# Reading a nanobody interface, mutation by mutation

The target is a DUF5615 family PIN-like protein from Bacteroidota, possibly one domain of the full protein.

Target sequence: MKLLLDENLPKRLKSDLINHEVYTSAEMNWAGVTNGKLLELLVANNFDALLTFDKNLQYQQNFKHYSISVLVLTASDNRYQTLKPLMEKVKQLLVGDLSPGPIEVNLQ

The site of interest is mostly loop, around target residues 46–48, 64–68 and 97–100, with Glu40 and Val43 in helix. The binder is a 123-residue nanobody, numbered sequentially along its chain.

Starting sequence: QVQLQESGGGLVQAGGSLRVSCAASGRTFSLIATAWFRQAPGKEREFLAAMLRHDKTDYGDSVRGRFTISRDYAKNSVDLQLDGLRPEDTAVYYCAAVSRAIRVDRPEDYDYWGQGTQVTVSS

In silico complex, binder last:
Amino acid sequence: MKLLLDENLPKRLKSDLINHEVYTSAEMNWAGVTNGKLLELLVANNFDALLTFDKNLQYQQNFKHYSISVLVLTASDNRYQTLKPLMEKVKQLLVGDLSPGPIEVNLQ
Amino acid sequence: QVQLQESGGGLVQAGGSLRVSCAASGRTFSLIATAWFRQAPGKEREFLAAMLRHDKTDYGDSVRGRFTISRDYAKNSVDLQLDGLRPEDTAVYYCAAVSRAIRVDRPEDYDYWGQGTQVTVSS
Repeated sequence: MKLLLDENLPKRLKSDLINHEVYTSAEMNWAGVTNGKLLELLVANNFDALLTFDKNLQYQQNFKHYSISVLVLTASDNRYQTLKPLMEKVKQLLVGDLSPGPIEVNLQ
Repeated sequence: QVQLQESGGGLVQAGGSLRVSCAASGRTFSLIATAWFRQAPGKEREFLAAMLRHDKTDYGDSVRGRFTISRDYAKNSVDLQLDGLRPEDTAVYYCAAVSRAIRVDRPEDYDYWGQGTQVTVSS
């Protein structure tokens, strides 16, 4: 799959996604754009999913009925060591049932 | 260019079922979504379901659990199974498709439309 790591995720997560085509917001020169503009860019550039961090799960309604999947990683913070345990669930979702719109990924 | 043709509409008694089909032709490989909408007289077009790339699906709230969208690869069609039909489901059912859209539930974002097929549910 073609994936974008949002700017609030550590770039080291790319090393956990080696079977996928993974880009960061910085690599695409999309850092600092609004969420609406980011989604336009993702659709225009044929991305399959956005990965992003949301400590309080505030993104869920913002992505309903969207054409792209948004994997919302939820944890105490966005450091690599905190997020790494979620990556097995992320990898399973990317192989199997990836629904459009928001998909919550947490430890429990 | 993409051309869409619906089929399978008709008259059915309440509680019954119908299957409507949307056959697509032309440059269909570029499509990201094929969706079903309906429009009853005097109402706006209502989103029912969308089939996206990788067989992902999205449903409108009013029909979740009663309608099922599927892809028929042999016929190159996107079908909508209509179960548990009620008189209020009476409408023209439209197939639509788009190559680029952020949201799949808005009729104004779809570039290609079929002519519609009438579904009438009697009490």

All structures and binding effects here are computed estimates that no experiment has tested. Each variant is compared with the template, the best design so far. Mutations always refer to the binder.

## 1. I102V

The starting template has no reliably modelled position on the target, so none of its residues has known contacts. What happens when Ile102 in CDR3 loses a methyl group?

Result: The rank is essentially unchanged, and the template stays. Valine preserves the branched, hydrophobic character, and the docking remains uncertain.

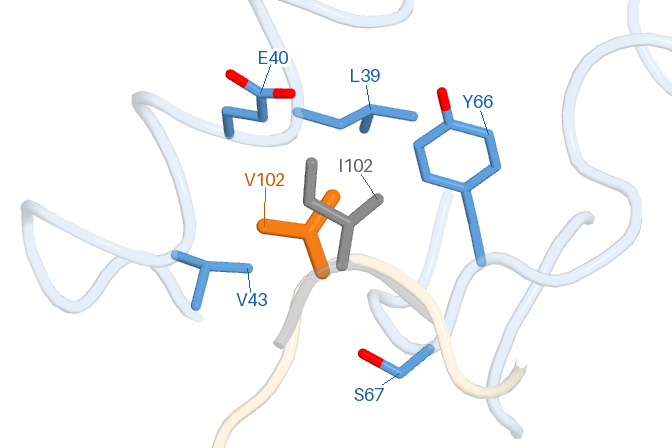
I102V near target Val43, Tyr66 and Ser67, with the old side chain gray, the new one orange and the target blue. Here and below, any dashes link polar atoms that lie close in one sampled model; the discussion ignores those that don't recur across predictions.

## 2. R53E + I102V + R103Y

What if that valine comes with a charge reversal in CDR2 and an aromatic ring replacing Arg103 in CDR3?

Result: The variant ranks lower, with no settled pose. Valine alone is neutral, which casts suspicion on one or both arginine replacements.

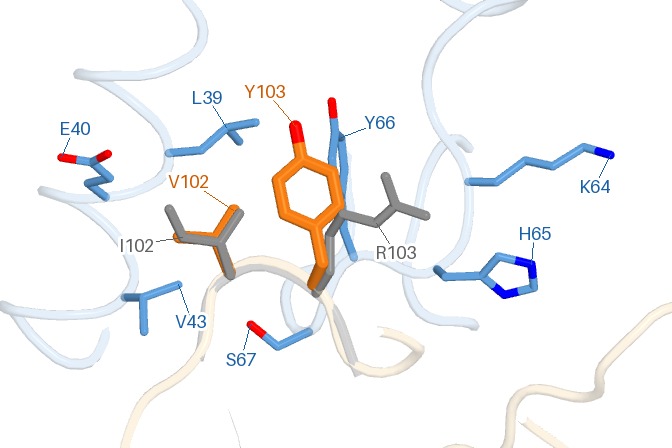
I102V and R103Y near target Glu40, His65 and Tyr66.

## 3. H54A + R103P + V104T

How does the binder respond to trimming His54 in CDR2 while CDR3 gains a rigid proline and a polar threonine?

Result: The predicted effect is negative. No dependable interface appears to show which mutation is responsible.

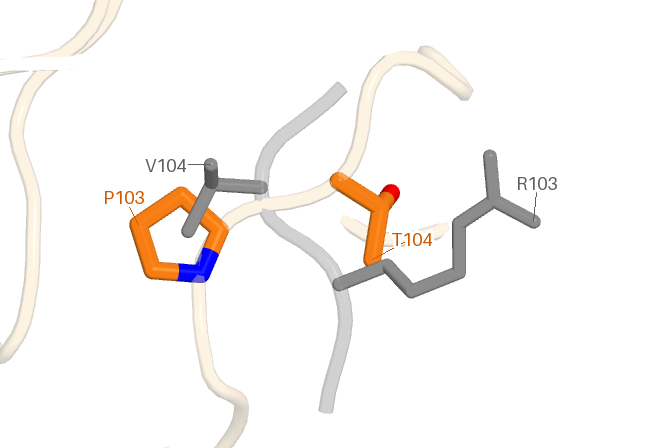
R103P and V104T, with no target residue close enough to draw.

## 4. K56Y + D58I + D105Q

Lys56 and Asp58 in CDR2 and Asp105 in CDR3 are all charged. What comes of making them neutral?

Result: Predicted affinity is lower. The docking stays unresolved, so the individual effects are unknown.

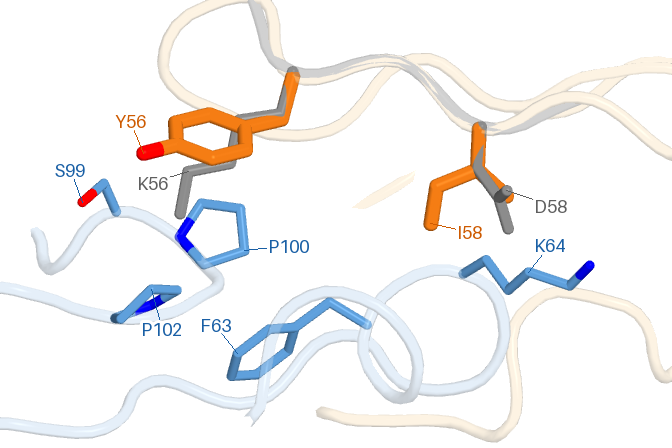
K56Y and D58I near target Lys64, Ser99 and Pro100.

## 5. Y59P

Proline removes an aromatic ring and constrains the backbone. Does that matter at Tyr59 in CDR2?

Result: The ranking barely moves, and the template is kept. With the pose still unsettled, this says little about the position.

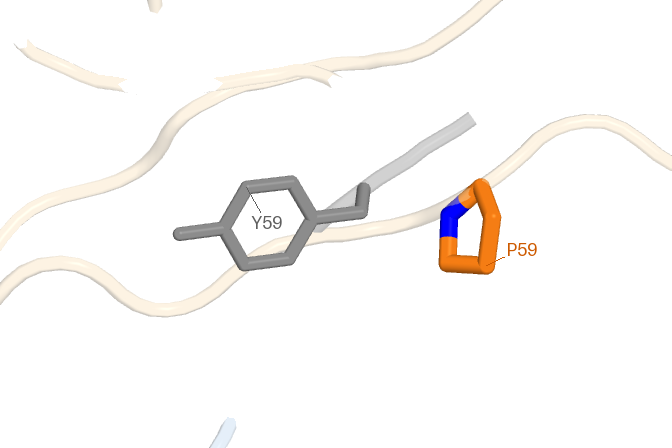
Y59P, with no target residue within drawing range.

## 6. L52N

What does a polar amide do in place of the similarly sized, hydrophobic Leu52 in CDR2?

Result: This variant ranks lower and has no reliable pose. Position 52 may prefer a nonpolar side chain.

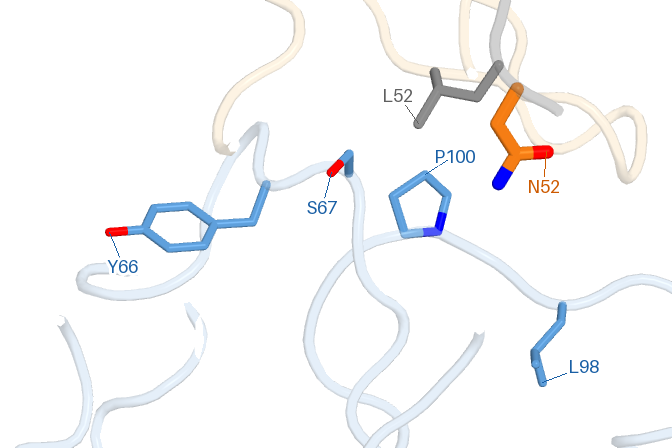
L52N near target Tyr66, Ser67 and Pro100.

## 7. D58L + I102F + V104P

How does the design fare with leucine replacing an acid in CDR2, plus phenylalanine and proline in CDR3?

Result: The predicted effect is negative. The added hydrophobicity brings no defined interface, and the cause cannot be narrowed down.

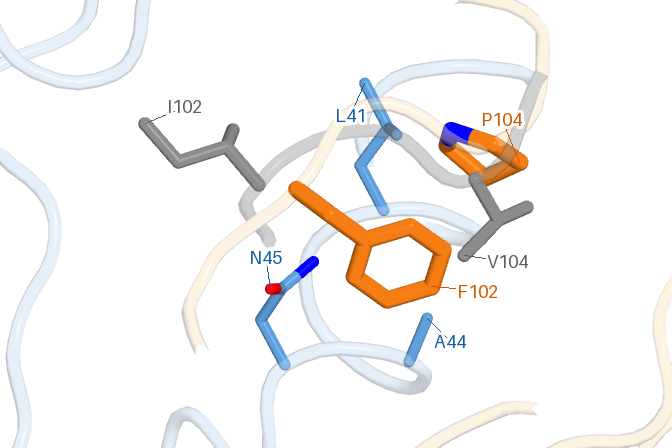
I102F and V104P near target Leu41, Ala44 and Asn45.

## 8. L52M

Leu52 still has no established partner. What about methionine, also hydrophobic but unbranched?

Result: Predicted affinity is higher, and this variant becomes the template. A defined pose emerges, with Met52 against target Ser67. Its flexible chain plausibly fits where branched leucine and polar asparagine do not.

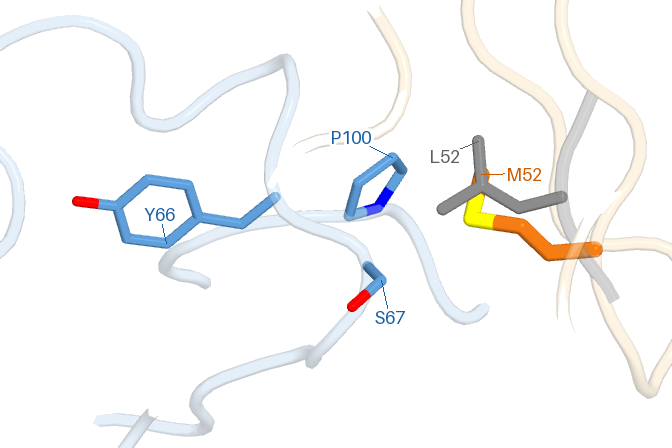
L52M near target Tyr66, Ser67 and Pro100.

## 9. M52L + H54A + V104T

Binder Met52 and Val104 both rest on target Ser67, and Val104 forms a backbone-to-backbone hydrogen bond with target His65. Binder His54 touches target Met1 and hydrogen-bonds to Asp48. What follows from changing all three?

Result: The variant ranks lower, and the pose becomes uncertain. Restoring leucine could be explanation enough, although the other mutations may contribute.

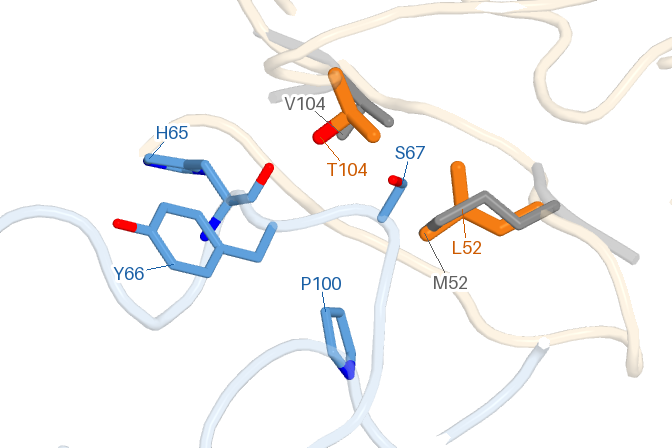
M52L and V104T near target His65, Ser67 and Pro100.

## 10. D105T

Binder Asp105 lies against target His65. Can neutral, branched threonine take its place?

Result: Predicted affinity is much lower, with no reliable docking left. The carboxylate may complement the histidine, or help shape CDR3.

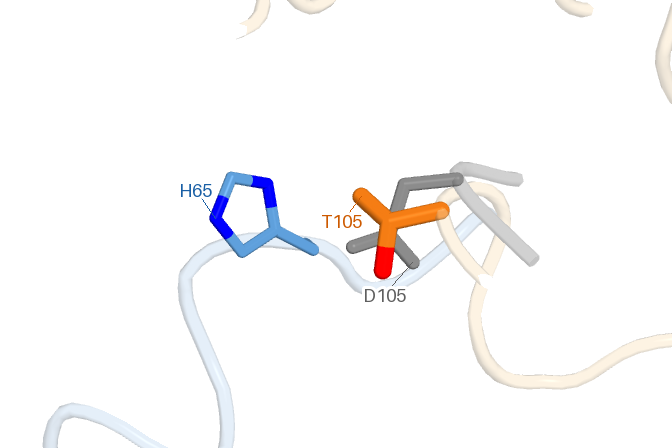
D105T beside target His65.

## 11. H54M + R100W + A101L

Binder His54 contacts target Met1 and Asp48. In CDR3, Arg100 hydrogen-bonds to the backbone of target Ala44, and the Ala101 backbone bonds to Ser67. What do three large hydrophobic replacements do?

Result: The predicted effect is strongly negative, and the pose is lost. Missing polar contacts or crowding could be responsible.

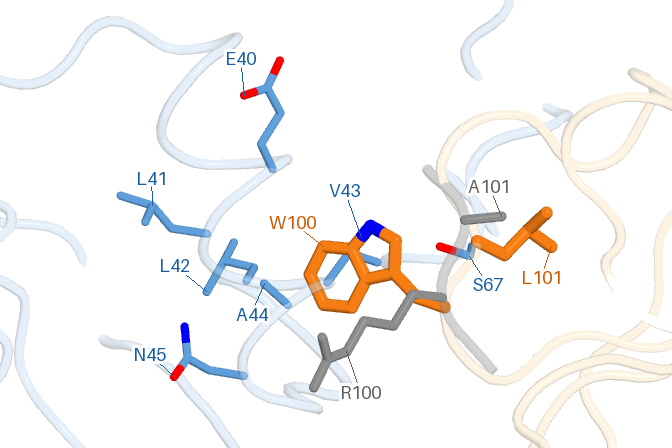
R100W and A101L near target Val43, Ala44 and Ser67.

## 12. D58K + R103T + D105E

Binder Asp58 hydrogen-bonds to target His65 and touches Pro100, Arg103 leans on target Tyr66, and Asp105 meets His65. What if the first reverses charge, the second shrinks and the third lengthens?

Result: The variant ranks far lower and no longer docks dependably. Disturbing several contacts around target His65 and Tyr66 is a likely cause, though no single mutation is isolated.

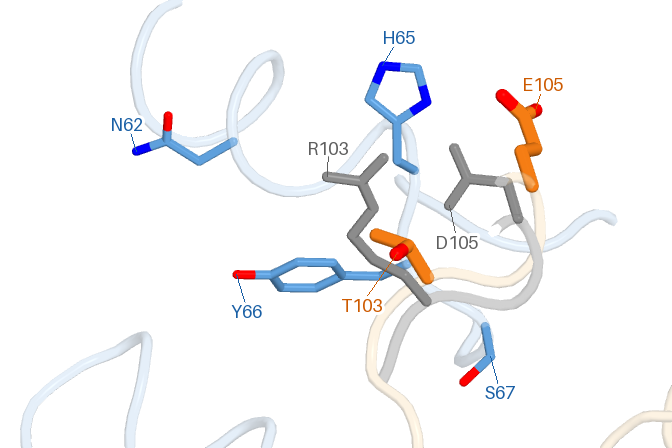
R103T and D105E near target His65, Tyr66 and Ser67.

## 13. A101N

Binder Ala101 hydrogen-bonds to target Ser67 through its backbone. How does adding a side-chain amide affect the design?

Result: Predicted affinity is much higher, making this the new template. Asn101 hydrogen-bonds to target Ser67 and packs against Ile68, so it probably supplies both polarity and useful reach. The pose also shifts. Binder Arg53 trades its salt bridge with target Asp48 for one with Asp97, and His54 leaves Met1 and Asp48 for Asp97.

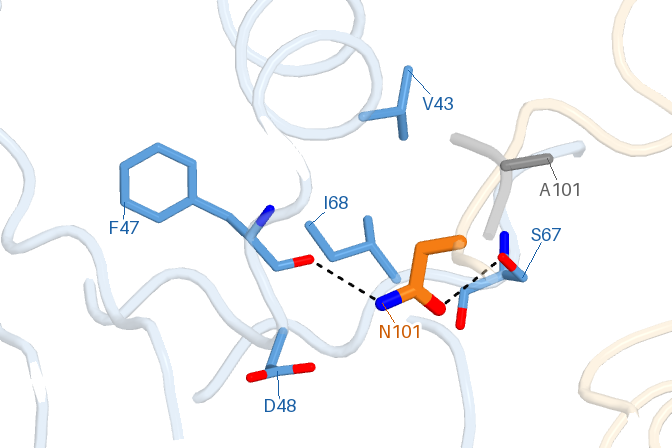
A101N near target Phe47, Ser67 and Ile68.

## 14. I32L

Ile32 in CDR1 only grazes target Ser67. Does switching to its isomer, leucine, make a difference?

Result: The variant ranks far lower, without a settled pose. So faint a contact does not explain this; the altered branching may disturb the binder's own loops.

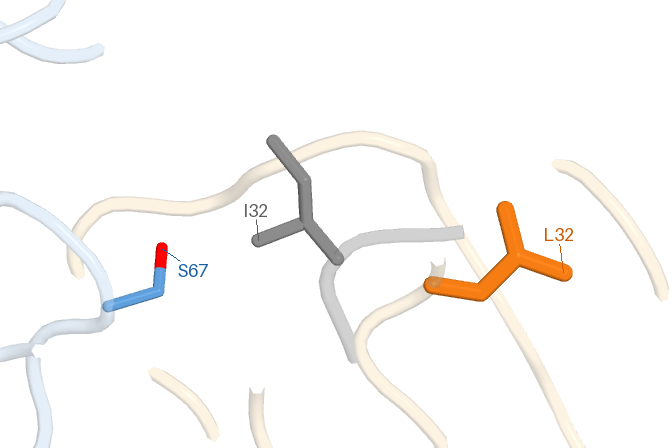
I32L beside target Ser67.

## 15. H54S

Binder His54 now hydrogen-bonds to the backbone of target Asp97 and lies along Asp97, Leu98 and Ser99. What happens with the smaller, still polar serine?

Result: The predicted effect is strongly negative, and the docking turns uncertain. Serine is probably too short to cover this loop.

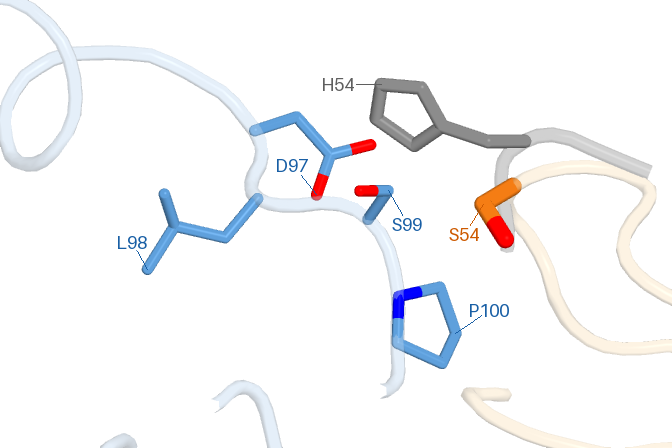
H54S near target Asp97, Leu98 and Ser99.

## 16. M52Y

Binder Met52 now nestles against target Ser67 and Pro100. How does an aromatic ring fare there?

Result: Predicted affinity is lower. Tyr52 keeps both partners, but binder His54 loses target Leu98 and Ser99. New contacts from binder Phe47 to target His65 and binder Asp61 to target Lys64 do not compensate. The rigid ring may displace CDR2 where methionine can adapt.

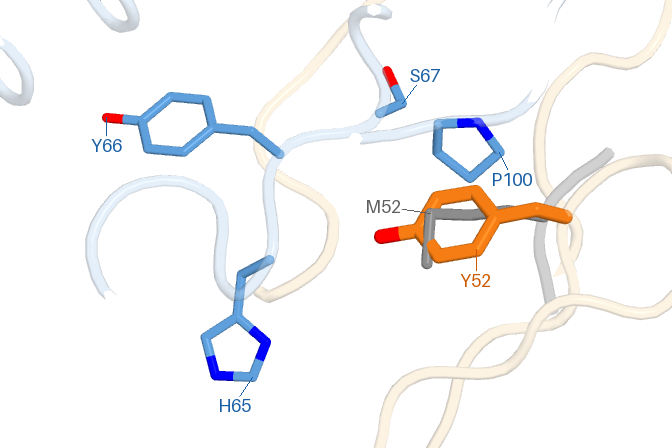
M52Y near target His65, Ser67 and Pro100.

## 17. I32P + H54L + Y59S

Binder Ile32 grazes target Ser67, His54 covers target residues 97–99, and Tyr59 has no steady partner. What do proline, leucine and serine do together?

Result: The variant ranks higher and becomes the template. Pro32 still brushes target Ser67, and Ser59 just reaches His65. Leu54 gives up the hydrogen bond but packs on target Asp97 and Ser99, suggesting that bulk matters more than polarity there.

Elsewhere, binder Arg53 packs on target Asp97, Asp58 gains a hydrogen bond to the His65 backbone, and Asp61 forms a salt bridge with Lys64. The credit belongs to the combination.

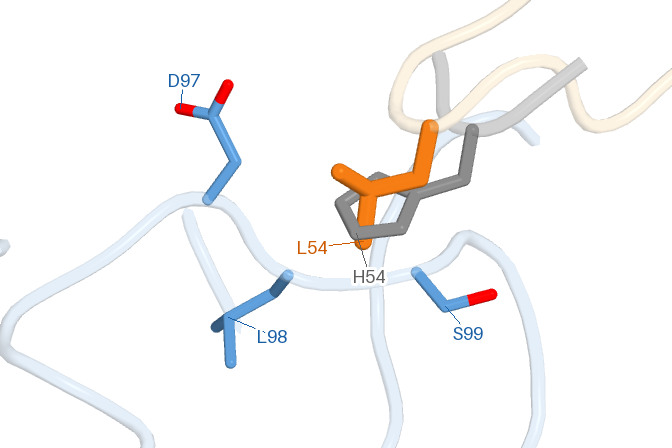
H54L near target Asp97, Leu98 and Ser99.

## 18. I102Y

Binder Ile102 hydrogen-bonds to target Ser67 through its backbone. What does a bulky tyrosine side chain change?

Result: Predicted affinity is much lower, so the template stands. The bonding to Ser67 survives, and binder Arg53 gains hydrogen bonds to the backbones of target Ser67 and Leu98. However, Arg53 stops packing on Asp97, and binder Asp58 loses its bond to the His65 backbone. The ring may nudge the binder out of place, though these contacts hardly explain so large a drop.

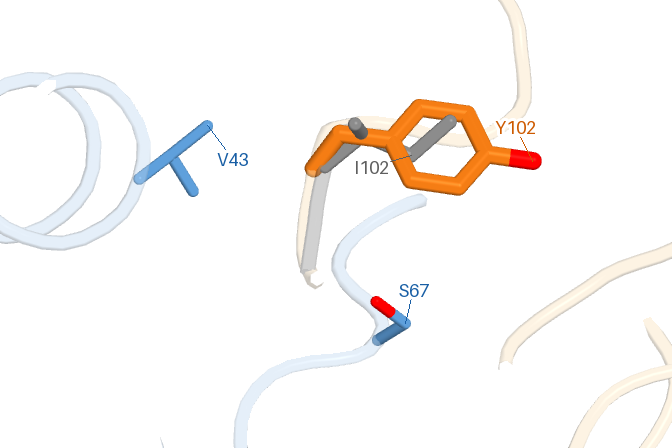
I102Y near target Val43 and Ser67.

## What this target wants

The best design is variant 17, which carries I32P + L52M + H54L + Y59S + A101N. It ranks far higher than the start and has a confidently predicted interface.

Final sequence: QVQLQESGGGLVQAGGSLRVSCAASGRTFSLPATAWFRQAPGKEREFLAAMMRLDKTDSGDSVRGRFTISRDYAKNSVDLQLDGLRPEDTAVYYCAAVSRNIRVDRPEDYDYWGQGTQVTVSS

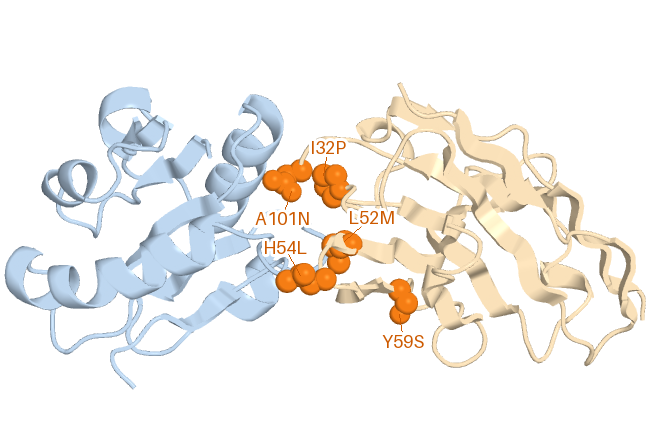
The final complex, with the target pale blue, the binder pale orange and mutated side chains as orange spheres.

The predictions favor a binder that grips the target's His65–Ile68 stretch. In CDR3, residues 102 and 104 pair backbone to backbone with target Ser67 and His65, while Arg103 rests on His65 and Tyr66. The best-supported side chains are a flexible methionine at binder position 52, against target Ser67 and Pro100, and an asparagine at 101, which bonds to target Ser67 and the Phe47 backbone.

The models also favor keeping binder Asp58 and Asp105 beside target His65, and a side chain as substantial as leucine or histidine at 54 against the Asp97 loop. Salt bridges from binder Asp61 to target Lys64 and from Arg106 to Glu40 complete the interface, although neither is tested alone.

The predictions argue against tyrosine at binder position 52 or 102, asparagine at 52, serine at 54, threonine at 105 and leucine at 32.